Q: How does a binder grip a surface where greasy side chains sit among acidic ones and exposed backbone? That is the problem at this site on a bacterial DUF1428 domain-containing protein. The binder is a nanobody, numbered sequentially rather than by an antibody scheme.

Target: MVIVDITVVPVSTERKAAYLDFSKRMAEVYRDHGAISVVDYWQSSDAADQGDFHADGASYESGELKSIAELAGTNAEESVVVTVTTWPSREARDRGTAAVTSDPRVLETLDEDPVFDGGRVIGDSFEIAMSVQQEE

Starting nanobody: QLQLVESGGGLVQAGGSMRLSCAASGFDEIIVMGWHRQAPGKQRELVAKIADDDTYYDDSVKGRFTISRDNTKNTVYLQMNSLKVEDTAVYYCAALGLWSPYGTTYWGQGTQVTVSS

A model of the two together, with the target as the first chain:
Amino acid sequence: MVIVDITVVPVSTERKAAYLDFSKRMAEVYRDHGAISVVDYWQSSDAADQGDFHADGASYESGELKSIAELAGTNAEESVVVTVTTWPSREARDRGTAAVTSDPRVLETLDEDPVFDGGRVIGDSFEIAMSVQQEE
Amino acid sequence: QLQLVESGGGLVQAGGSMRLSCAASGFDEIIVMGWHRQAPGKQRELVAKIADDDTYYDDSVKGRFTISRDNTKNTVYLQMNSLKVEDTAVYYCAALGLWSPYGTTYWGQGTQVTVSS
Repeated sequence: MVIVDITVVPVSTERKAAYLDFSKRMAEVYRDHGAISVVDYWQSSDAADQGDFHADGASYESGELKSIAELAGTNAEESVVVTVTTWPSREARDRGTAAVTSDPRVLETLDEDPVFDGGRVIGDSFEIAMSVQQEE
Repeated sequence: QLQLVESGGGLVQAGGSMRLSCAASGFDEIIVMGWHRQAPGKQRELVAKIADDDTYYDDSVKGRFTISRDNTKNTVYLQMNSLKVEDTAVYYCAALGLWSPYGTTYWGQGTQVTVSS
């Protein structure tokens, strides 16, 4: 059963290039330890308009519409990053994530200034319930 | 809530010894802990780090400093012997916490170590 880990974290918008450089290096470690894929989704610059996800002409009370930024707790200088990590099975995920913790490429990052606050990550594991692709 | 709390700093004479401690709380998993230091007017530099049984030391402290970790208390120690005036700095505890998919480094507030001649 394929397992998908989805995480959401605030990242300083001005640090986008540094985050993506770090994320790319760490994604290679995950791939080497059995992840099928790692994909970062950076919040679109237009994502502040919640009306796009709701009926035209509707009016809403303050706080009635939830946003990903609100759920992630970002401020005006931050963007939301969603990371999707795909594993071939729960067993592969559990072994792979454990192996990452002893990989020298990960251990070496202690010296680096952090590009985000890991304590603000929220996430969970998911099973694929439905998938439709263009070549179907 | 994630916290790193350093203790043990202060004033010591050259040739003396001092032990720094850093207690971590609020972490699900810490895969590396270590110490950095910053002397006045200089960049922060790695002093020592420990991951499981593996240790690393900067050449300037090798043979004089010893890092150790008590996993039962999630605490790291830096035993500093044969201290030199050049060791005067603010010492920062660091911890690499693991969250899926990436880990990030957290810093303590720092503790002053002053070595007098």

A: It has to cover nonpolar surface while finding partners for any polar groups it takes out of water. All the structures and binding effects here are computed, and none has been tested experimentally.

Q: What does Tyr106→Arg do in the nanobody's CDR3?

A: The tyrosine hydrogen-bonds to target Asp117 and the backbone of Gly118 and Gly119. With arginine, predicted binding is about the same. A salt bridge to Asp117 forms, perhaps offsetting the lost backbone bonds. The starting sequence remains the working design.

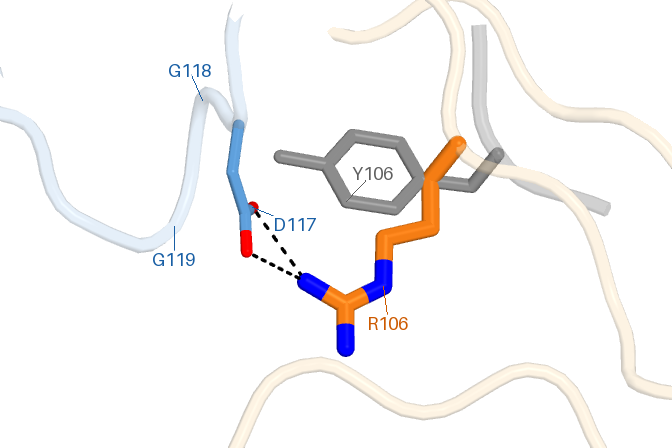
Tyr106→Arg beside target Asp117, Gly118 and Gly119, with the old side chain gray, the new one orange and target residues blue. These views use one predicted model apiece and draw its polar contacts as dashes; the text counts only contacts that most of the models share.

Q: What about Leu98→Ile with Tyr102→Arg, both in CDR3?

A: Leu98 rests on target Thr101, while Tyr102 touches target Phe22, Met26 and Phe116 and hydrogen-bonds to Ser23. The modelled interaction gets weaker, and no reliable pose emerges. A charge may suit that nonpolar patch poorly, though this mutant cannot separate the two mutations.

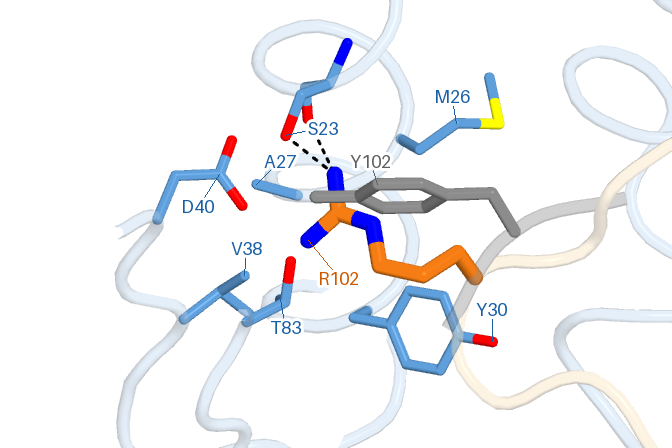
Tyr102→Arg near target Ser23, Met26 and Tyr30.

Q: And Lys49→Asn, in CDR2?

A: Lys49 lies against target Leu110. Predicted binding is much weaker, with no dependable placement of the nanobody. Lysine's long hydrocarbon stem probably offers packing that asparagine cannot.

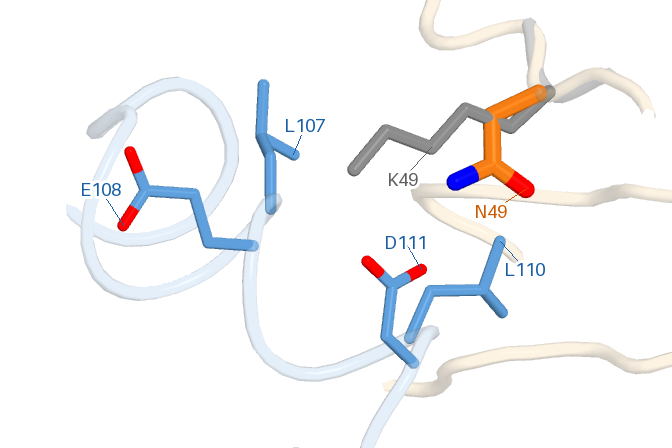
Lys49→Asn, overlaid on the earlier pose, near target Leu107, Leu110 and Asp111.

Q: How does Leu98→Tyr fare alone?

A: This replaces the leucine touching target Thr101, and predicted binding is stronger. Tyr98 has no consistent target contact, and binder Ile31 loses target Leu107, so the contacts do not explain the gain. This mutant becomes the working design.

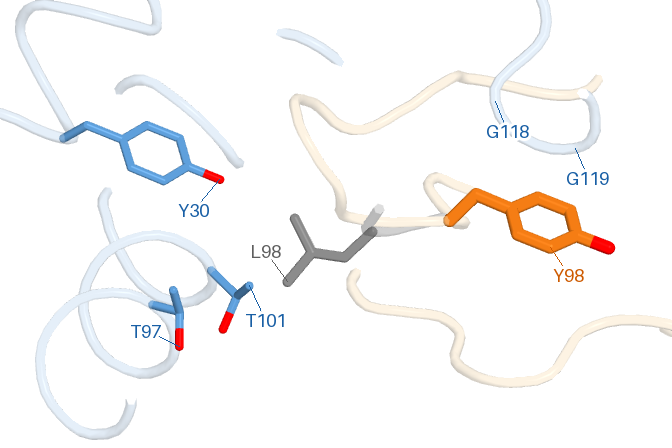
Leu98→Tyr near target Tyr30, Thr97 and Thr101.

Q: What happens with Thr104→Ala in CDR3?

A: Thr104 sits against target Pro114 and Phe116 and hydrogen-bonds to the Gly118 backbone. The modelled interaction gets weaker. Alanine keeps only Phe116, and losses elsewhere include the salt bridge from binder Arg44 to target Asp113. Threonine's hydroxyl and extra bulk may help seat the loop.

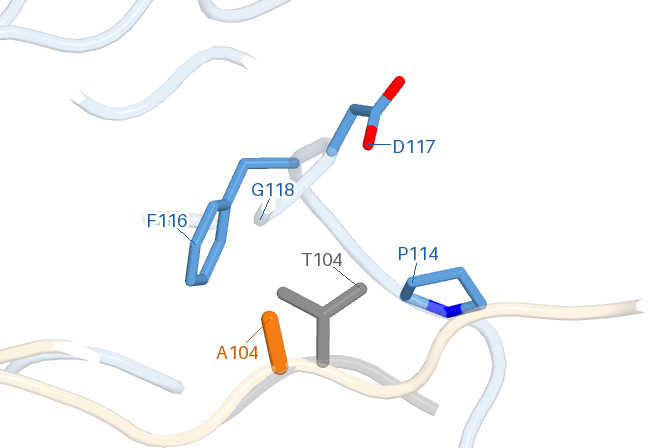
Thr104→Ala beside target Pro114, Phe116 and Gly118.

Q: Suppose Lys49→Gln comes with Ser100→Asp in CDR3?

A: In the working design, Lys49 touches target Leu110 and hydrogen-bonds to the Leu107 backbone, while Ser100 grazes target Thr7 and Val121. Predicted binding is far weaker, and the pose is uncertain. Shortening the lysine or placing a charge near valine could each be responsible.

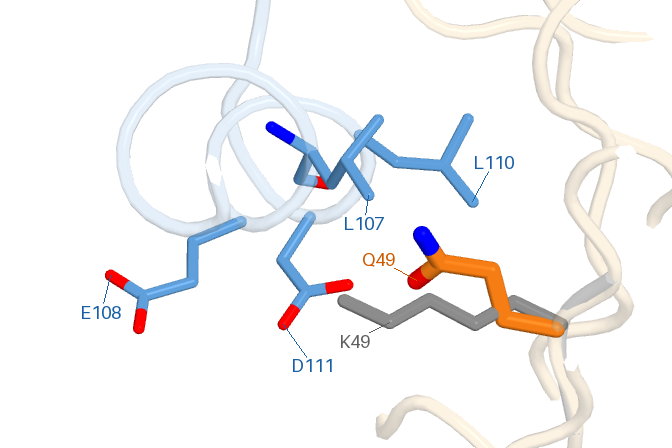
Lys49→Gln, overlaid on the earlier pose, near target Leu107 and Leu110.

Q: What comes of Pro101→Val in CDR3?

A: The proline contacts target Thr7 and Thr83, and its backbone hydrogen-bonds to target Tyr30. With valine, the modelled interaction gets much weaker. No trustworthy pose results. Since both residues are nonpolar, the ring's hold on loop shape may be what matters.

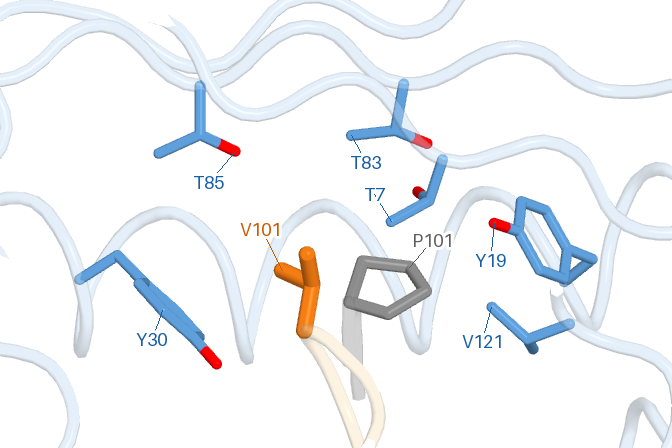
Pro101→Val among target Thr7, Tyr30 and Thr83.

Q: And Tyr102→Arg by itself?

A: Tyr102 now lies among target Phe22, Met26, Tyr30 and Phe116, hydrogen-bonding to Ser23. Predicted binding is far weaker, without a convincing pose. This largely aromatic patch seems to prefer a neutral ring to a charged group.

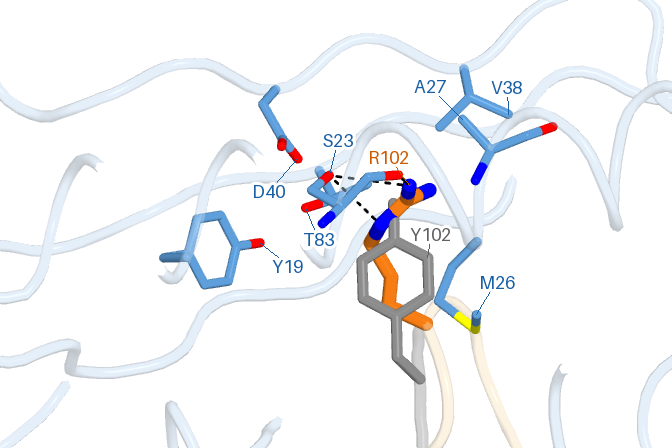
Tyr102→Arg near target Tyr19, Ser23 and Met26.

Q: How about Tyr98→Thr plus Trp99→Arg?

A: Neither CDR3 residue holds a consistent target contact in the working design. The modelled interaction gets much weaker, leaving the placement unresolved. Lost contacts do not explain this, though one or both rings might support the loop's shape.

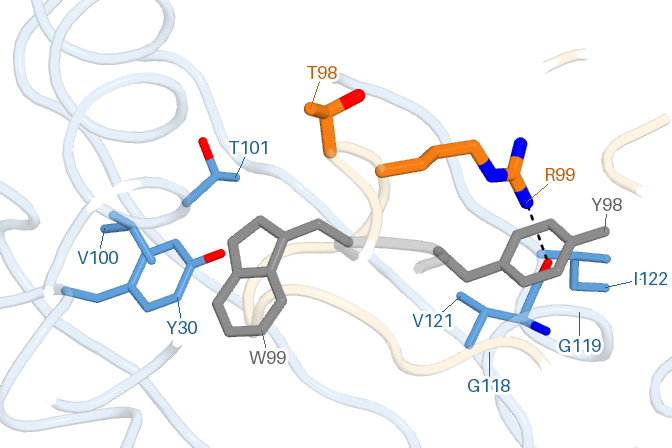
Tyr98→Thr and Trp99→Arg near target Tyr30, Thr101 and Gly119.

Q: What if Val32→Ala in CDR1 accompanies Leu96→Asn in CDR3?

A: Val32 meets target Leu107 and Leu110, and Leu96 meets target Val106, all on a helical stretch. Predicted binding is much weaker, and no pose is dependable. Both mutations probably reduce nonpolar cover of that helix, but their shares are unknown.

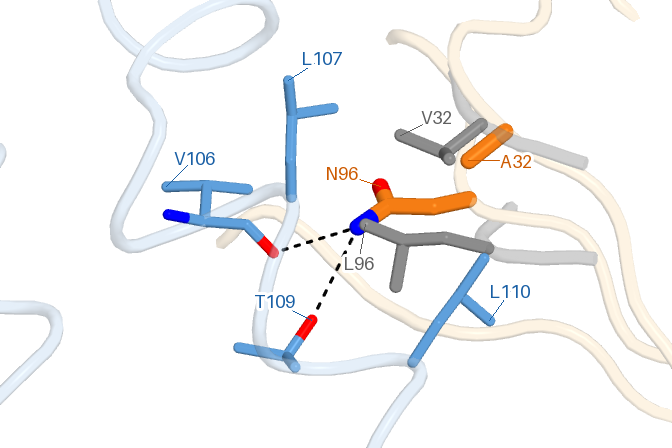
Val32→Ala and Leu96→Asn beside target Val106, Leu107 and Leu110.

Q: What does Thr105→Ile do in CDR3?

A: Thr105 hydrogen-bonds to the backbone of target Thr109 and leans on Leu110. The modelled interaction gets far weaker, with no clear arrangement of the complex. Isoleucine lacks the hydroxyl and is larger, so a lost bond or crowding is plausible.

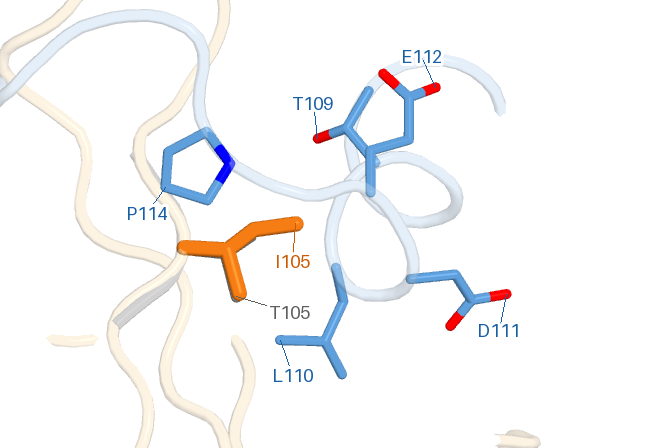
Thr105→Ile, overlaid on the earlier pose, near target Thr109 and Leu110.

Q: And Thr104→Ala together with Thr105→Val?

A: These threonines bond to the target backbone at Gly118 and Thr109, respectively. Predicted binding is much weaker, and the pose is unreliable. The drop exceeds that for Thr104→Ala alone, and valine is about threonine's size, which suggests that the hydroxyl of Thr105 matters.

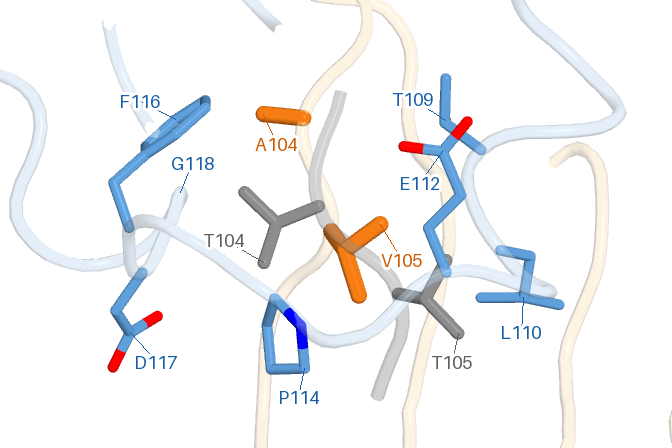
Thr104→Ala and Thr105→Val near target Thr109, Phe116 and Gly118.

Q: How do Val32→Phe and Trp99→Arg fare together?

A: Val32 touches target Leu107 and Leu110, while Trp99 has no regular partner. The modelled interaction gets far weaker, and new contacts cannot be assigned. Phenylalanine may crowd the helix, or losing tryptophan may unsettle CDR3.

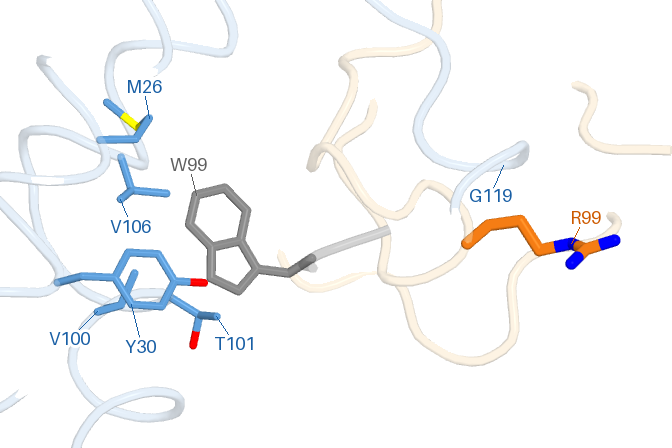
Trp99→Arg, overlaid on the earlier pose, near target Met26, Tyr30 and Thr101.

Q: What about pairing Val32→Ala with Tyr102→Arg?

A: Val32 covers those same leucines, and Tyr102 occupies the patch around target Phe22. Predicted binding is weaker. Alanine only brushes the leucines, while arginine keeps most of tyrosine's contacts, including the Ser23 bond, but loses target Tyr30. Similar contacts may hide a cost of burying charge. They do not explain why the drop is smaller than with Tyr102→Arg alone.

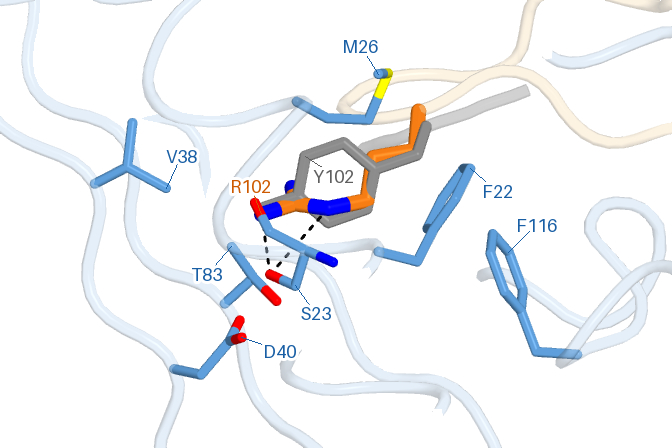
Tyr102→Arg among target Phe22, Ser23, Met26 and Phe116.

Q: What follows from Lys49→Val and Thr104→Tyr?

A: Lys49 bonds to the target backbone at Leu107, and Thr104 does so at Gly118. Predicted binding is far weaker, with no credible pose. Valine's side chain cannot hydrogen-bond, and tyrosine's hydroxyl reaches much farther than threonine's, so both links may be lost.

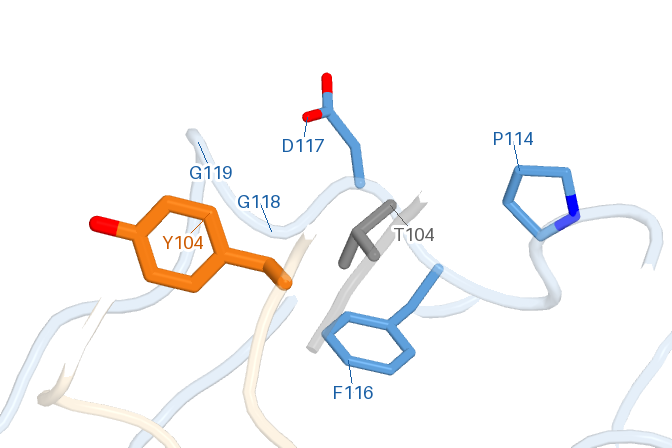
Thr104→Tyr beside target Pro114, Phe116 and Gly118.

Q: And Ile31→Trp with Val32→Ile, in CDR1?

A: Ile31 touches target Thr101, and Val32 touches target Leu107 and Leu110. The modelled interaction gets much weaker, and the nanobody's position is uncertain. Both replacements are nonpolar but larger, so space here may be limited.

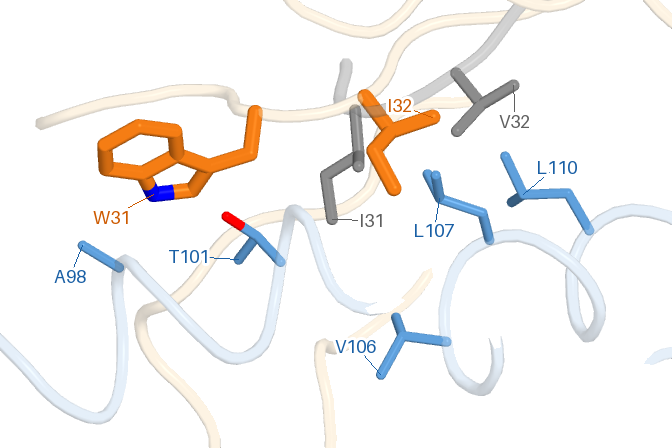
Ile31→Trp and Val32→Ile near target Thr101, Leu107 and Leu110.

Q: How about Ala95→Phe with Leu96→Ser, in CDR3?

A: Ala95 just reaches target Leu110, and Leu96 rests on target Val106. Predicted binding is much weaker, without a reliable pose. Added bulk at the first position or lost nonpolar contact at the second could account for it.

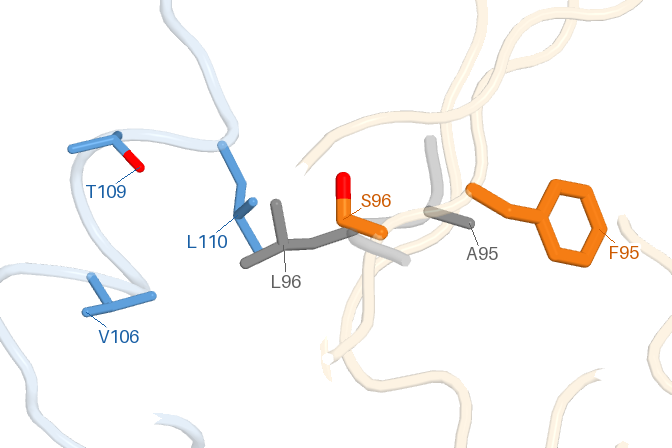
Ala95→Phe and Leu96→Ser near target Val106, Thr109 and Leu110.

Q: What do Asp53→Glu in CDR2 and Gly103→Val in CDR3 do?

A: Asp53 has no lasting target contact, and Gly103 skims target Phe22 and Phe116. The modelled interaction gets stronger, making this the working design. Glu53 still lacks a consistent partner, but Val103 settles against target Phe22 and Val106. Binder Ile31 regains target Leu107 and binder Leu96 adds target Leu110, while Tyr102 gives up target Phe22 and its Ser23 bond. Valine plausibly fills a nonpolar gap, though neither mutation is tested alone.

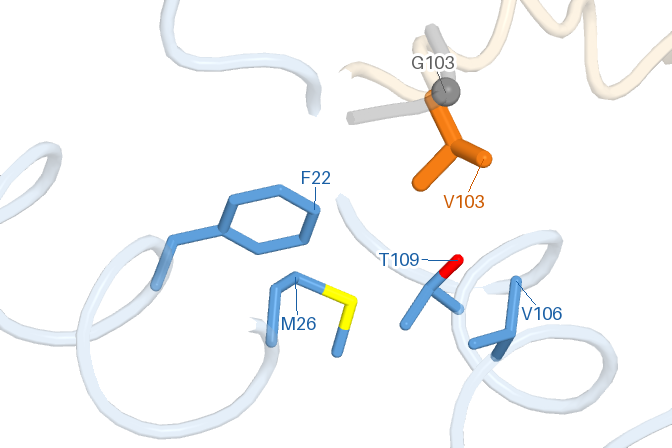
Gly103→Val among target Phe22, Met26, Val106 and Thr109.

Q: Which design comes out best overall?

A: The one carrying Asp53→Glu, Leu98→Tyr and Gly103→Val. Its predicted binding is much stronger than the starting nanobody's, with moderate confidence in the interface.

Its sequence: QLQLVESGGGLVQAGGSMRLSCAASGFDEIIVMGWHRQAPGKQRELVAKIADEDTYYDDSVKGRFTISRDNTKNTVYLQMNSLKVEDTAVYYCAALGYWSPYVTTYWGQGTQVTVSS

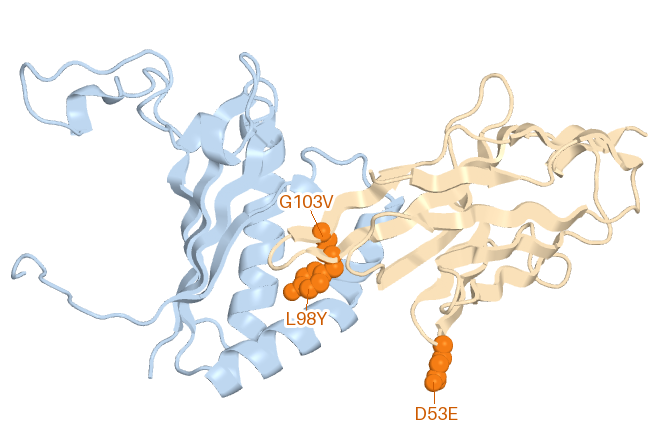
The whole final complex, with the target pale blue, the binder pale orange and the side chains changed from the start as orange spheres.

Q: So what does this target want from a binder?

A: The predictions favor closely fitted nonpolar side chains over target Val106, Leu107 and Leu110, supplied by binder Ile31, Val32, Leu96 and the stem of Lys49. Binder Val103 extends that cover to target Phe22.

They also favor rings in CDR3. In the final model, Tyr98 hydrogen-bonds to target Tyr30, Trp99 covers target Gly118, Gly119 and Val121, and Pro101 meets target Thr7 and Tyr30. Binder Tyr102 now bonds to target Thr7 and Thr83 while lying against Val9 and Phe116.

For the polar groups, they favor small hydroxyl side chains, Thr104 and Thr105, that bond to the target backbone. Binder His36, Arg44 and Tyr106 pair with target Asp111, Asp113 and Asp117, respectively, and arginine serves about as well at binder position 106.

The predictions argue against arginine in place of Tyr102, shortening Lys49, swapping Pro101 for valine or removing either threonine's hydroxyl. Less certainly, since those mutations come in pairs, they also disfavor enlarging or trimming the nonpolar residues that already fit against the helix.